# Designing a minibinder against a DUF222 protein

The site posed the problem of covering exposed aromatic and aliphatic side chains, spread over helices and loops, while accommodating the charged groups among them. It belonged to a DUF222 domain-containing protein from Mycolicibacterium mucogenicum, and the binder was a helical protein of 66 residues. All structures were computed, and every verdict on binding came from their modelled interfaces rather than from measurement.

Target sequence: MGLTDPAAVEEAYAAYEAAQARLATLDYSGLPIAALLGLLSRRETLRCTAEAVDHQILTAAQTQATAKEIGAKDWPEVLHVRHRISREEARRRVRDTDNLGPRSAITGEPLGPVWELVAAAVAEGAINAEHIAVITWFFGKLPLWAADPI

Starting binder: NDLFDLLEPFRKFMSDEAFEEVVKFFKDAGLGNIEDIESSGKSAKEIRKILEKIADAIIKELIKSR

Predicted structure:
Amino acid sequence: MGLTDPAAVEEAYAAYEAAQARLATLDYSGLPIAALLGLLSRRETLRCTAEAVDHQILTAAQTQATAKEIGAKDWPEVLHVRHRISREEARRRVRDTDNLGPRSAITGEPLGPVWELVAAAVAEGAINAEHIAVITWFFGKLPLWAADPI
Amino acid sequence: NDLFDLLEPFRKFMSDEAFEEVVKFFKDAGLGNIEDIESSGKSAKEIRKILEKIADAIIKELIKSR
């Protein structure tokens, strides 16, 4: 990972917000059904890839601070309060971030996510949170020795 | 513990045909249940490799269903 460039981050998010605002003003009613279904698929892919970005941001936040330093008992509470999502959804987001977010070795060397294949699929927009839940549940049922010794 | 039962939650995301292909992949690998994995005589490394292939197969079938 290179040096953080706050201006590049701000510029990218401003451009993204402007594009999203533009998409909201378009008149989709005249498009043929095949085009409409294609746009719904593109929107679903984008929704899935947004989770990958969330994992990166939350991981960075967790590396910089404890939830207690931010005034909450734990990270799910931080999200619950800030986003006004249910505690269950907040726990899901934190759990997915822990499993799918980037990691660093003690030497500073980047490591892949704990669940590399799942994280790659999310980053490509191929799977969503429902798929993540079932996949991680499935592997959680396997014996620890089968899942753990790397 | 029948591994087929552990796979059942994936059925709702894919066609019956696609789900049966995932089940067949597990059966062909000799992974009909958790006891088969534990009694296989395979090293932890070999088991991990099989599990990674299982995850890849599931993800590929989910992608096809889109």

Each mutant was made from, and compared with, the working design, meaning the best so far. Residues numbered above 100 are the target's, and the rest are the binder's unless stated otherwise.

## 1. Positions 6, 13 and 52

The first mutant changed leucine 6 to glutamate, phenylalanine 13 to tyrosine and glutamate 52 to aspartate. Leu6 had rested against Trp137, Phe138 and Lys141, and Phe13 against Glu130, His131 and Val134, while Glu52 grazed Leu117.

The set was predicted to be harmful and was dropped. No reliable pose emerged, though a charge at position 6 plausibly suited its aromatic neighbours poorly.

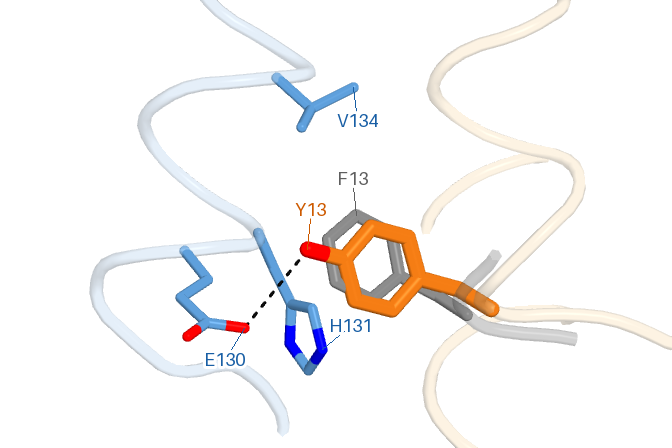
Phenylalanine 13 to tyrosine beside Glu130, His131 and Val134, with the old side chain gray, the new one orange and target residues blue. Dashes in these pictures mark polar contacts in a single prediction; the text follows the consensus of the predictions, so the two can differ.

## 2. Positions 6, 52 and 66

Leucine 6 to glutamine, again at the aromatic patch, came with glutamate 52 to tyrosine and arginine 66 to methionine. Arg66 had hydrogen-bonded to the target's Thr45 and the backbone of Gly125 and Ala126.

These mutations were expected to reduce affinity and were discarded. The binder could not be placed confidently, leaving a polar residue at position 6 and the loss of arginine's donor groups as possible causes.

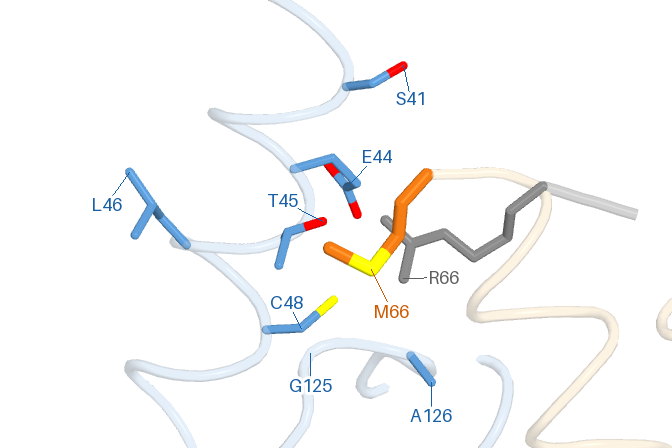
Arginine 66 to methionine, overlaid on the earlier pose, near the target's Thr45, Gly125 and Ala126.

## 3. Positions 3, 13 and 56

This mutant combined leucine 3 to tyrosine, phenylalanine 13 to tyrosine and aspartate 56 to valine. Leu3 had only brushed Phe138, and Asp56 Leu117, whereas Phe13 lay against Glu130, His131 and Val134.

The prediction was harmful, so the starting design stayed. With the pose uncertain, no single mutation could be blamed.

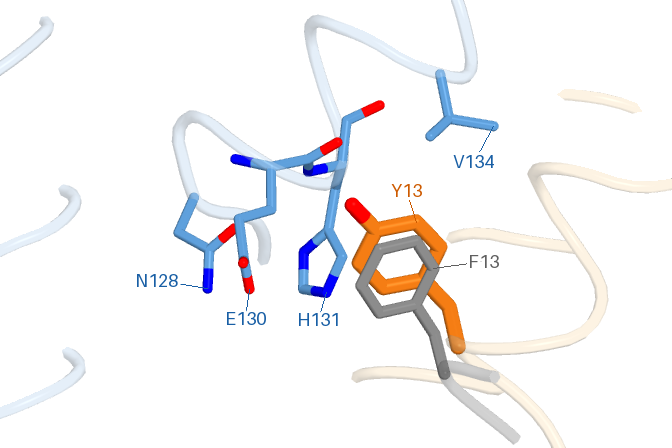
Phenylalanine 13 to tyrosine, overlaid on the earlier pose, near Glu130, His131 and Val134.

## 4. Position 51

The only mutation was leucine 51 to tyrosine, in the fourth helix, where leucine had contacted Leu142 and Ala146.

It was expected to enhance affinity, and the mutant became the working design. Tyr51 packed against Leu142 and Pro143 and hydrogen-bonded to the Pro143 backbone. Ile54 now reached Phe139, Ile58 reached Phe138 and Glu52 reached Ile150, although Glu38 and Ile47 left Trp145. Tyrosine probably suited this loop because it offered both a nonpolar ring and a partner for exposed backbone.

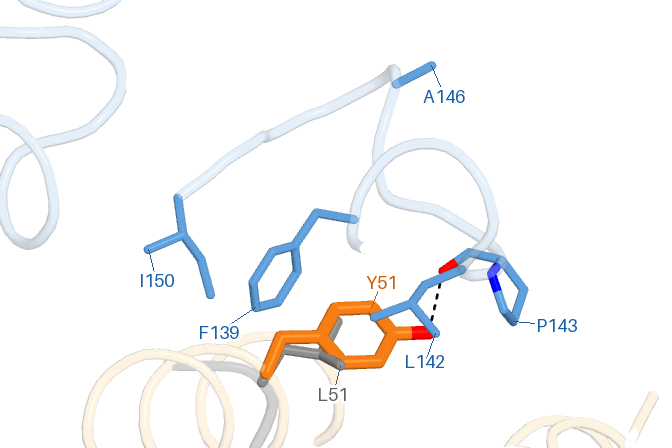
Leucine 51 to tyrosine among Phe139, Leu142, Pro143 and Ala146.

## 5. Positions 13, 48 and 52

Phenylalanine 13 to asparagine, beside His131 and Val134, was joined by arginine 48 to isoleucine and glutamate 52 to isoleucine. Arg48 had formed a salt bridge with Asp148 and a hydrogen bond to the Pro149 backbone, and Glu52 had touched Leu117 and Ile150.

The mutant was predicted to be very harmful and was set aside. It had no dependable pose, perhaps because it surrendered an aromatic ring and a charge pair together.

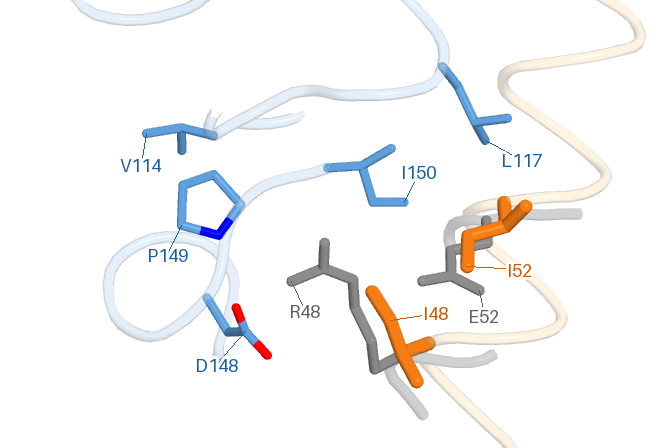
Arginine 48 to isoleucine and glutamate 52 to isoleucine, overlaid on the earlier pose, near Leu117, Asp148 and Ile150.

## 6. Positions 6, 10 and 52

The mutations were leucine 6 to phenylalanine, phenylalanine 10 to tyrosine and glutamate 52 to tryptophan. Phe10 had sat against Val134, Ile135 and Phe138, with Leu6 nearby on Trp137 and Glu52 on Leu117 and Ile150.

Affinity was expected to fall sharply, and none was kept. The model settled on no convincing placement. Added bulk, or a hydroxyl in the nonpolar surroundings of position 10, may have been responsible.

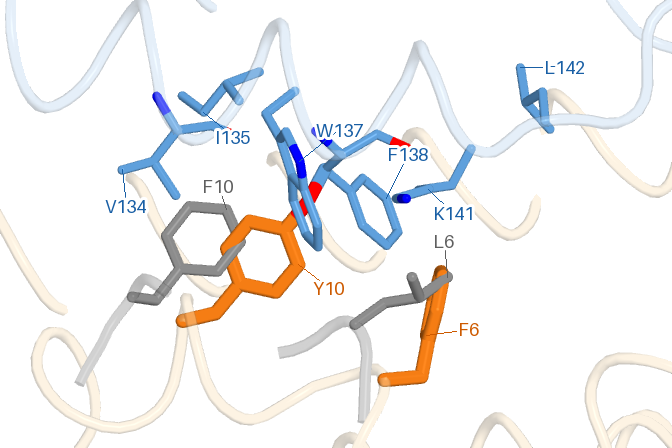
Phenylalanine 10 to tyrosine and leucine 6 to phenylalanine near Val134, Ile135, Trp137 and Phe138.

## 7. Positions 56 and 62

Aspartate 56 to threonine was paired with leucine 62 to alanine. Asp56 had skimmed Leu117, while Leu62 packed against Ile127 and His131.

The pair was predicted to be harmful and was not retained. Thr56 made only glancing contacts, and Ala62 no lasting ones. The binder shifted, so that Glu52 gained hydrogen bonds to the Glu116 and Leu117 backbone while Arg48 lost its salt bridge. Alanine was probably too short to anchor this end of the helix.

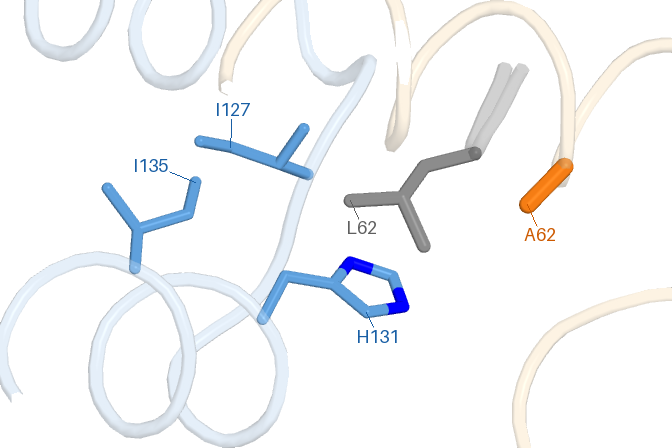
Leucine 62 to alanine near Ile127, His131 and Ile135.

## 8. Positions 13, 38 and 59

Here phenylalanine 13 to tyrosine, facing Glu130, His131 and Val134, accompanied glutamate 38 to proline and isoleucine 59 to valine. Glu38 had touched Pro143, and Ile59 had covered Leu117, Val118 and Ala121.

Predicted affinity was reduced, and the working design stood. No trustworthy pose resulted. Proline could have disturbed the third helix, and valine offered less nonpolar surface.

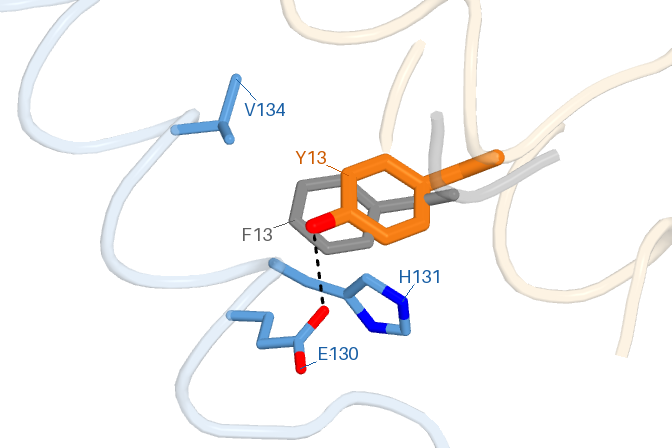
Phenylalanine 13 to tyrosine opposite Glu130, His131 and Val134.

## 9. Position 6

Leucine 6 to alanine was tested alone, where leucine had spanned Trp137, Phe138 and Lys141.

The mutation was predicted to be harmful and was rejected. Ala6 kept only Phe138, and contacts elsewhere reshuffled, with Ile54 leaving Phe139 and Ile47 regaining Trp145. Leucine's reach across the aromatic patch apparently mattered.

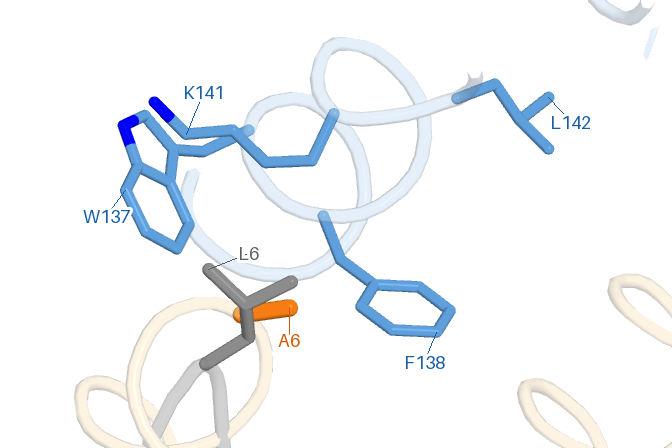
Leucine 6 to alanine beside Trp137, Phe138 and Lys141.

## 10. Positions 10, 13, 44 and 56

This mutant carried phenylalanine 10 to leucine, phenylalanine 13 to leucine, alanine 44 to glycine and aspartate 56 to asparagine. The two rings had covered the target helix from Glu130 to Phe138, while Ala44 and Asp56 made little or no contact.

A large reduction in affinity was expected, and the set was abandoned. The pose was unresolved, possibly because leucines could not replace the rings' broad surfaces.

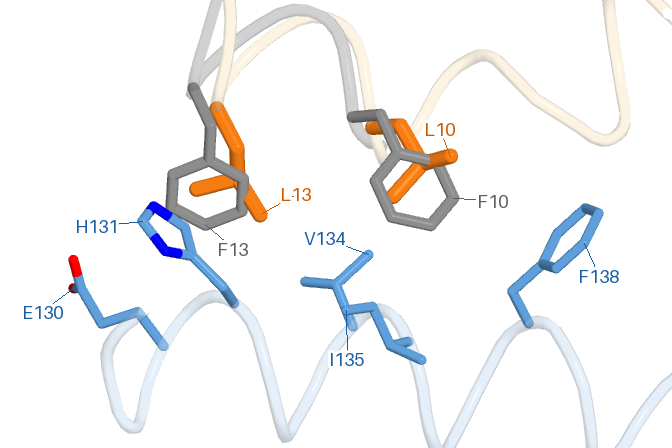
Phenylalanines 10 and 13 to leucine, overlaid on the earlier pose, near His131, Val134, Ile135 and Phe138.

## 11. Positions 13, 44, 46 and 47

Phenylalanine 13 to tyrosine was combined with alanine 44 to isoleucine, glutamate 46 to glycine and isoleucine 47 to arginine. Phe13 had contacted Glu130, His131 and Val134, Ile47 had just reached Leu144, and the others had no consistent partner.

Together they were expected to enhance affinity greatly and were all carried forward. Tyr13 kept the same neighbours, Arg47 lay against Leu144 and Trp145, and Ile44 and Gly46 stayed clear of the target. Ile37 gained Leu142 and Leu62 gained Ile135, while Arg48 stopped packing on Asp148 and Glu52 on Ile150.

Arginine's long chain may have fitted the loop better, but no mutation was isolated. Tyr13 had also appeared in three losing mutants, so its effect evidently depended on, or was outweighed by, its companions.

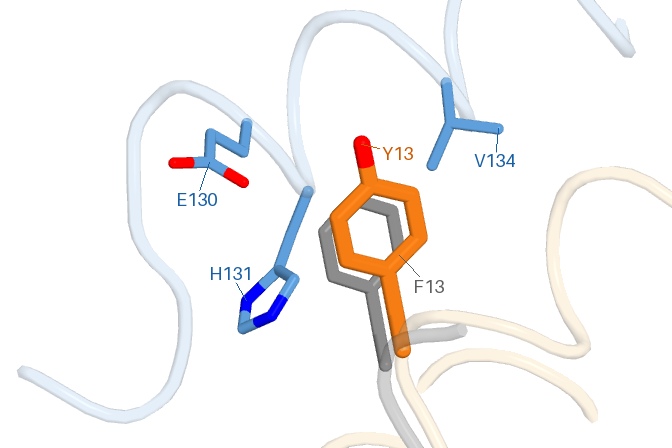
Phenylalanine 13 to tyrosine against Glu130, His131 and Val134.

## 12. Positions 7 and 42

Leucine 7 to arginine came with lysine 42 to arginine. Leu7 had packed against Phe138, while Lys42 sat in a loop without a target partner.

This pair was predicted to be strongly harmful and went no further. No firm pose was found. The likelier cause was the charge introduced at the nonpolar contact with Phe138.

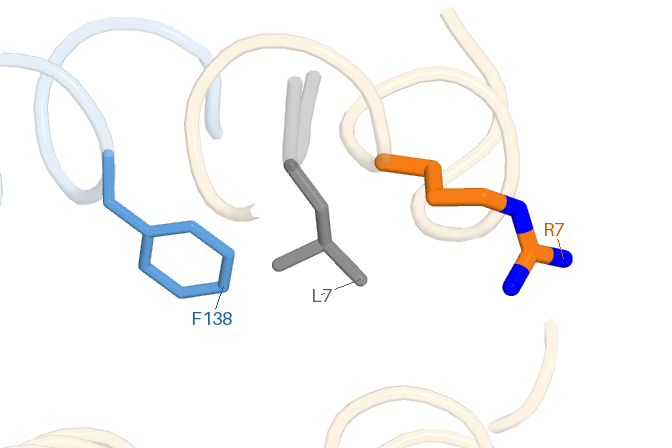
Leucine 7 to arginine beside Phe138.

## 13. Positions 29 and 52

Alanine 29 to arginine was made with glutamate 52 to arginine. Ala29 had no regular contact, and Glu52 lay against Leu117.

The changes were predicted to be helpful, giving a new working design. Arg52 formed a salt bridge with Glu116 and packed against Leu117 and Ile150, while Tyr13 gained a hydrogen bond to Glu130. Arg29 remained off the interface, so the charge reversal near Glu116 was the more plausible contributor.

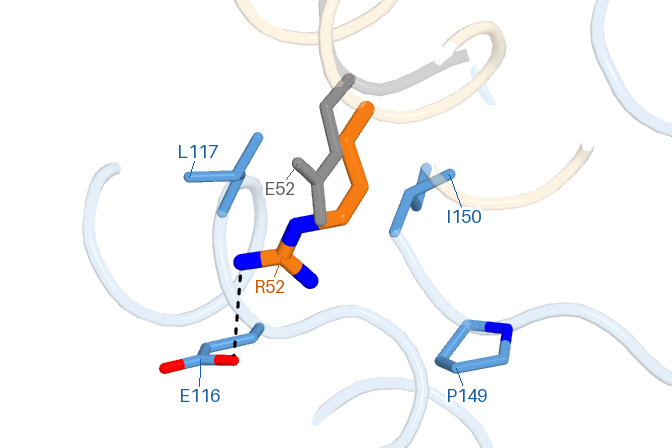
Glutamate 52 to arginine near Glu116, Leu117 and Ile150.

## 14. Positions 38, 47, 51 and 52

The mutations were glutamate 38 to lysine, arginine 47 to valine, tyrosine 51 to leucine and arginine 52 to glutamate. Glu38 had touched Pro143 and Arg47 Leu144. Tyr51 had engaged Phe139, Leu142, Trp145 and the Pro143 backbone, and Arg52 had paired with Glu116.

They were expected to reduce affinity severely and were discarded. The pose became unreliable, consistent with removing both the tyrosine hydroxyl and the salt bridge.

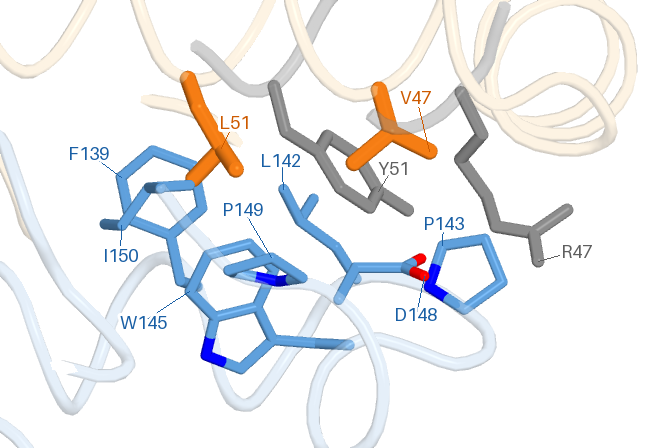
Tyrosine 51 to leucine and arginine 47 to valine, overlaid on the earlier pose, near Phe139, Leu142, Pro143 and Trp145.

## 15. Positions 7, 38, 48 and 58

This mutant combined leucine 7 to tyrosine, glutamate 38 to aspartate, arginine 48 to lysine and isoleucine 58 to methionine. Leu7 and Ile58 had flanked Phe138, Glu38 had met Pro143, and Arg48 had met Pro149.

The combination was predicted to be highly harmful and was dropped. The binder adopted a different pose, with Tyr7 and Lys48 disengaged, Asp38 grazing the target's Gly38 and Ser41, and Met58 against Phe138 and Phe139. Altered packing around Phe138 may have prompted the move.

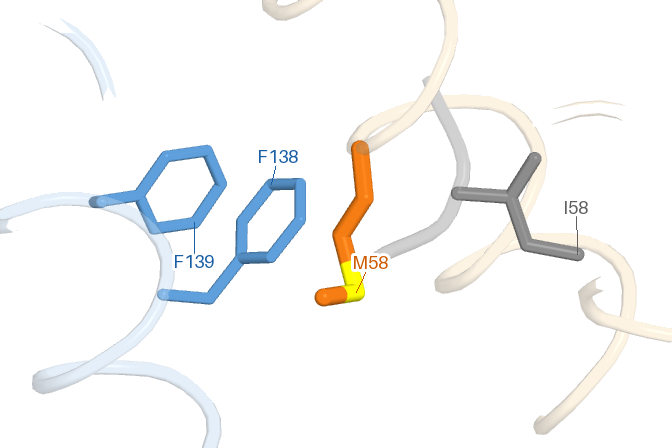
Isoleucine 58 to methionine near Phe138 and Phe139, with the old binder overlaid on the new pose.

## 16. Position 62

Leucine 62 to methionine altered a single residue, which had packed against His131 and Ile135.

The expected reduction in affinity was large, so leucine stayed. Met62 kept both partners and Tyr51 gained Ala146, but the hydrogen bonds from Tyr13 to Glu130 and from Tyr51 to Pro143 disappeared. Local contacts did not explain the loss, though leucine's branched shape may have seated the binder more precisely.

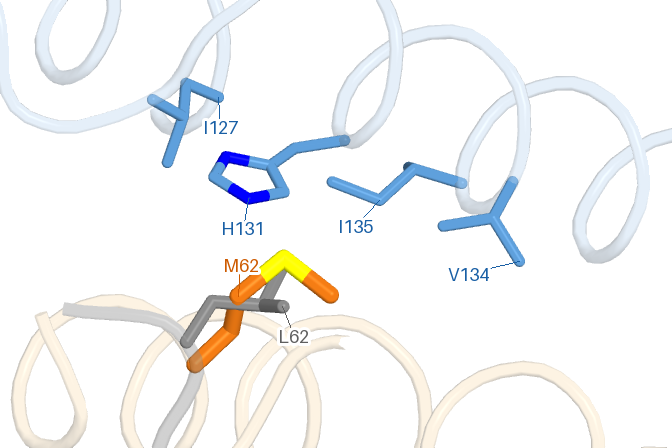
Leucine 62 to methionine near Ile127, His131 and Ile135.

## 17. Position 59

Isoleucine 59 to valine was made by itself, opposite Leu117 and Val118.

It was predicted to be very harmful and was not kept. Removing one methylene group left no credible pose, suggesting that this patch needed isoleucine's full length. The same mutation could have contributed to the outcome of mutant 8.

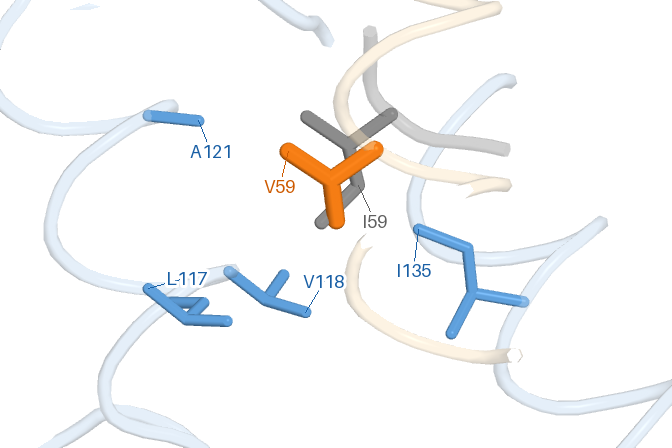
Isoleucine 59 to valine near Leu117, Val118 and Ala121.

## 18. Positions 41, 56 and 66

Glycine 41 to alanine joined aspartate 56 to alanine and arginine 66 to asparagine. Gly41 had no steady partner, and Asp56 had brushed Leu117. Arg66 had packed against Ala126 and His131 and hydrogen-bonded to the Gly125 and Ala126 backbone.

This mutant was expected to enhance affinity and was adopted. Ala41 made no contact, Ala56 still skimmed Leu117, and Asn66 kept only the hydrogen bond to Ala126. The contacts did not account for the gain, although alanine's preference for helices may have helped at position 56.

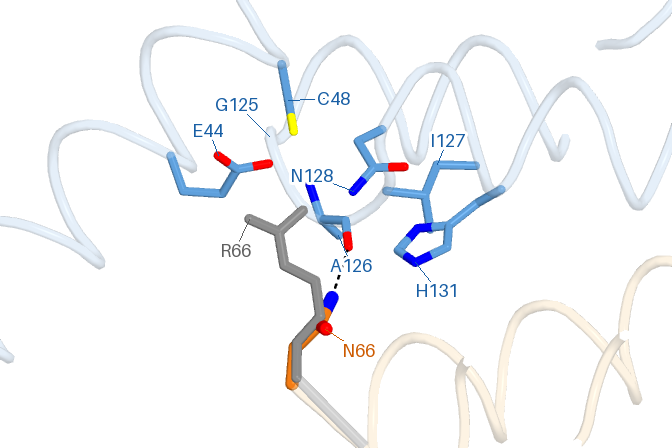
Arginine 66 to asparagine near Gly125, Ala126 and His131.

## The final design and what the target favored

The best design accumulated the mutations of mutants 4, 11, 13 and 18. Its interface was modelled with confidence, and its predicted affinity was far above that of the start.

Final binder: NDLFDLLEPFRKYMSDEAFEEVVKFFKDRGLGNIEDIESSAKSIKGRRKIYRKIAAAIIKELIKSN

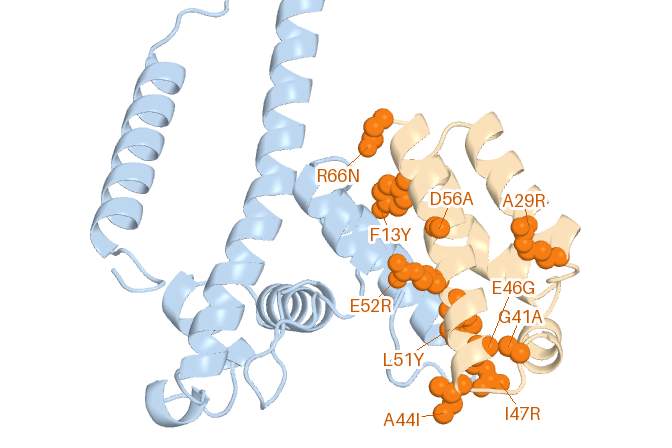
The final complex, with the target pale blue, the binder pale orange and side chains that differ from the start as orange spheres.

The predictions favored a closely fitted nonpolar core. Leu6, Leu7, Phe10, Phe26 and Ile58 surrounded the target's Phe138, Ile59 covered Leu117 and Val118, and Leu62 met His131 and Ile135. Single mutations supported leucine at 6 and 62 and isoleucine at 59.

Around that core, they favored side chains that combined packing with a polar group. The clearest was Tyr51, bonded to the Pro143 backbone. Tyr13 beside Glu130, Arg52 beside Glu116 and Arg47 along Leu144 were supported only in combinations, as was Asn66, which kept a backbone hydrogen bond to Ala126.

The predictions argued against shortening the side chains at 6, 59 or 62, and against even the conservative methionine at 62. Less directly, they disfavored charged or polar residues at 6 and 7, replacement of Phe10, and loss of the aromatic ring at 13.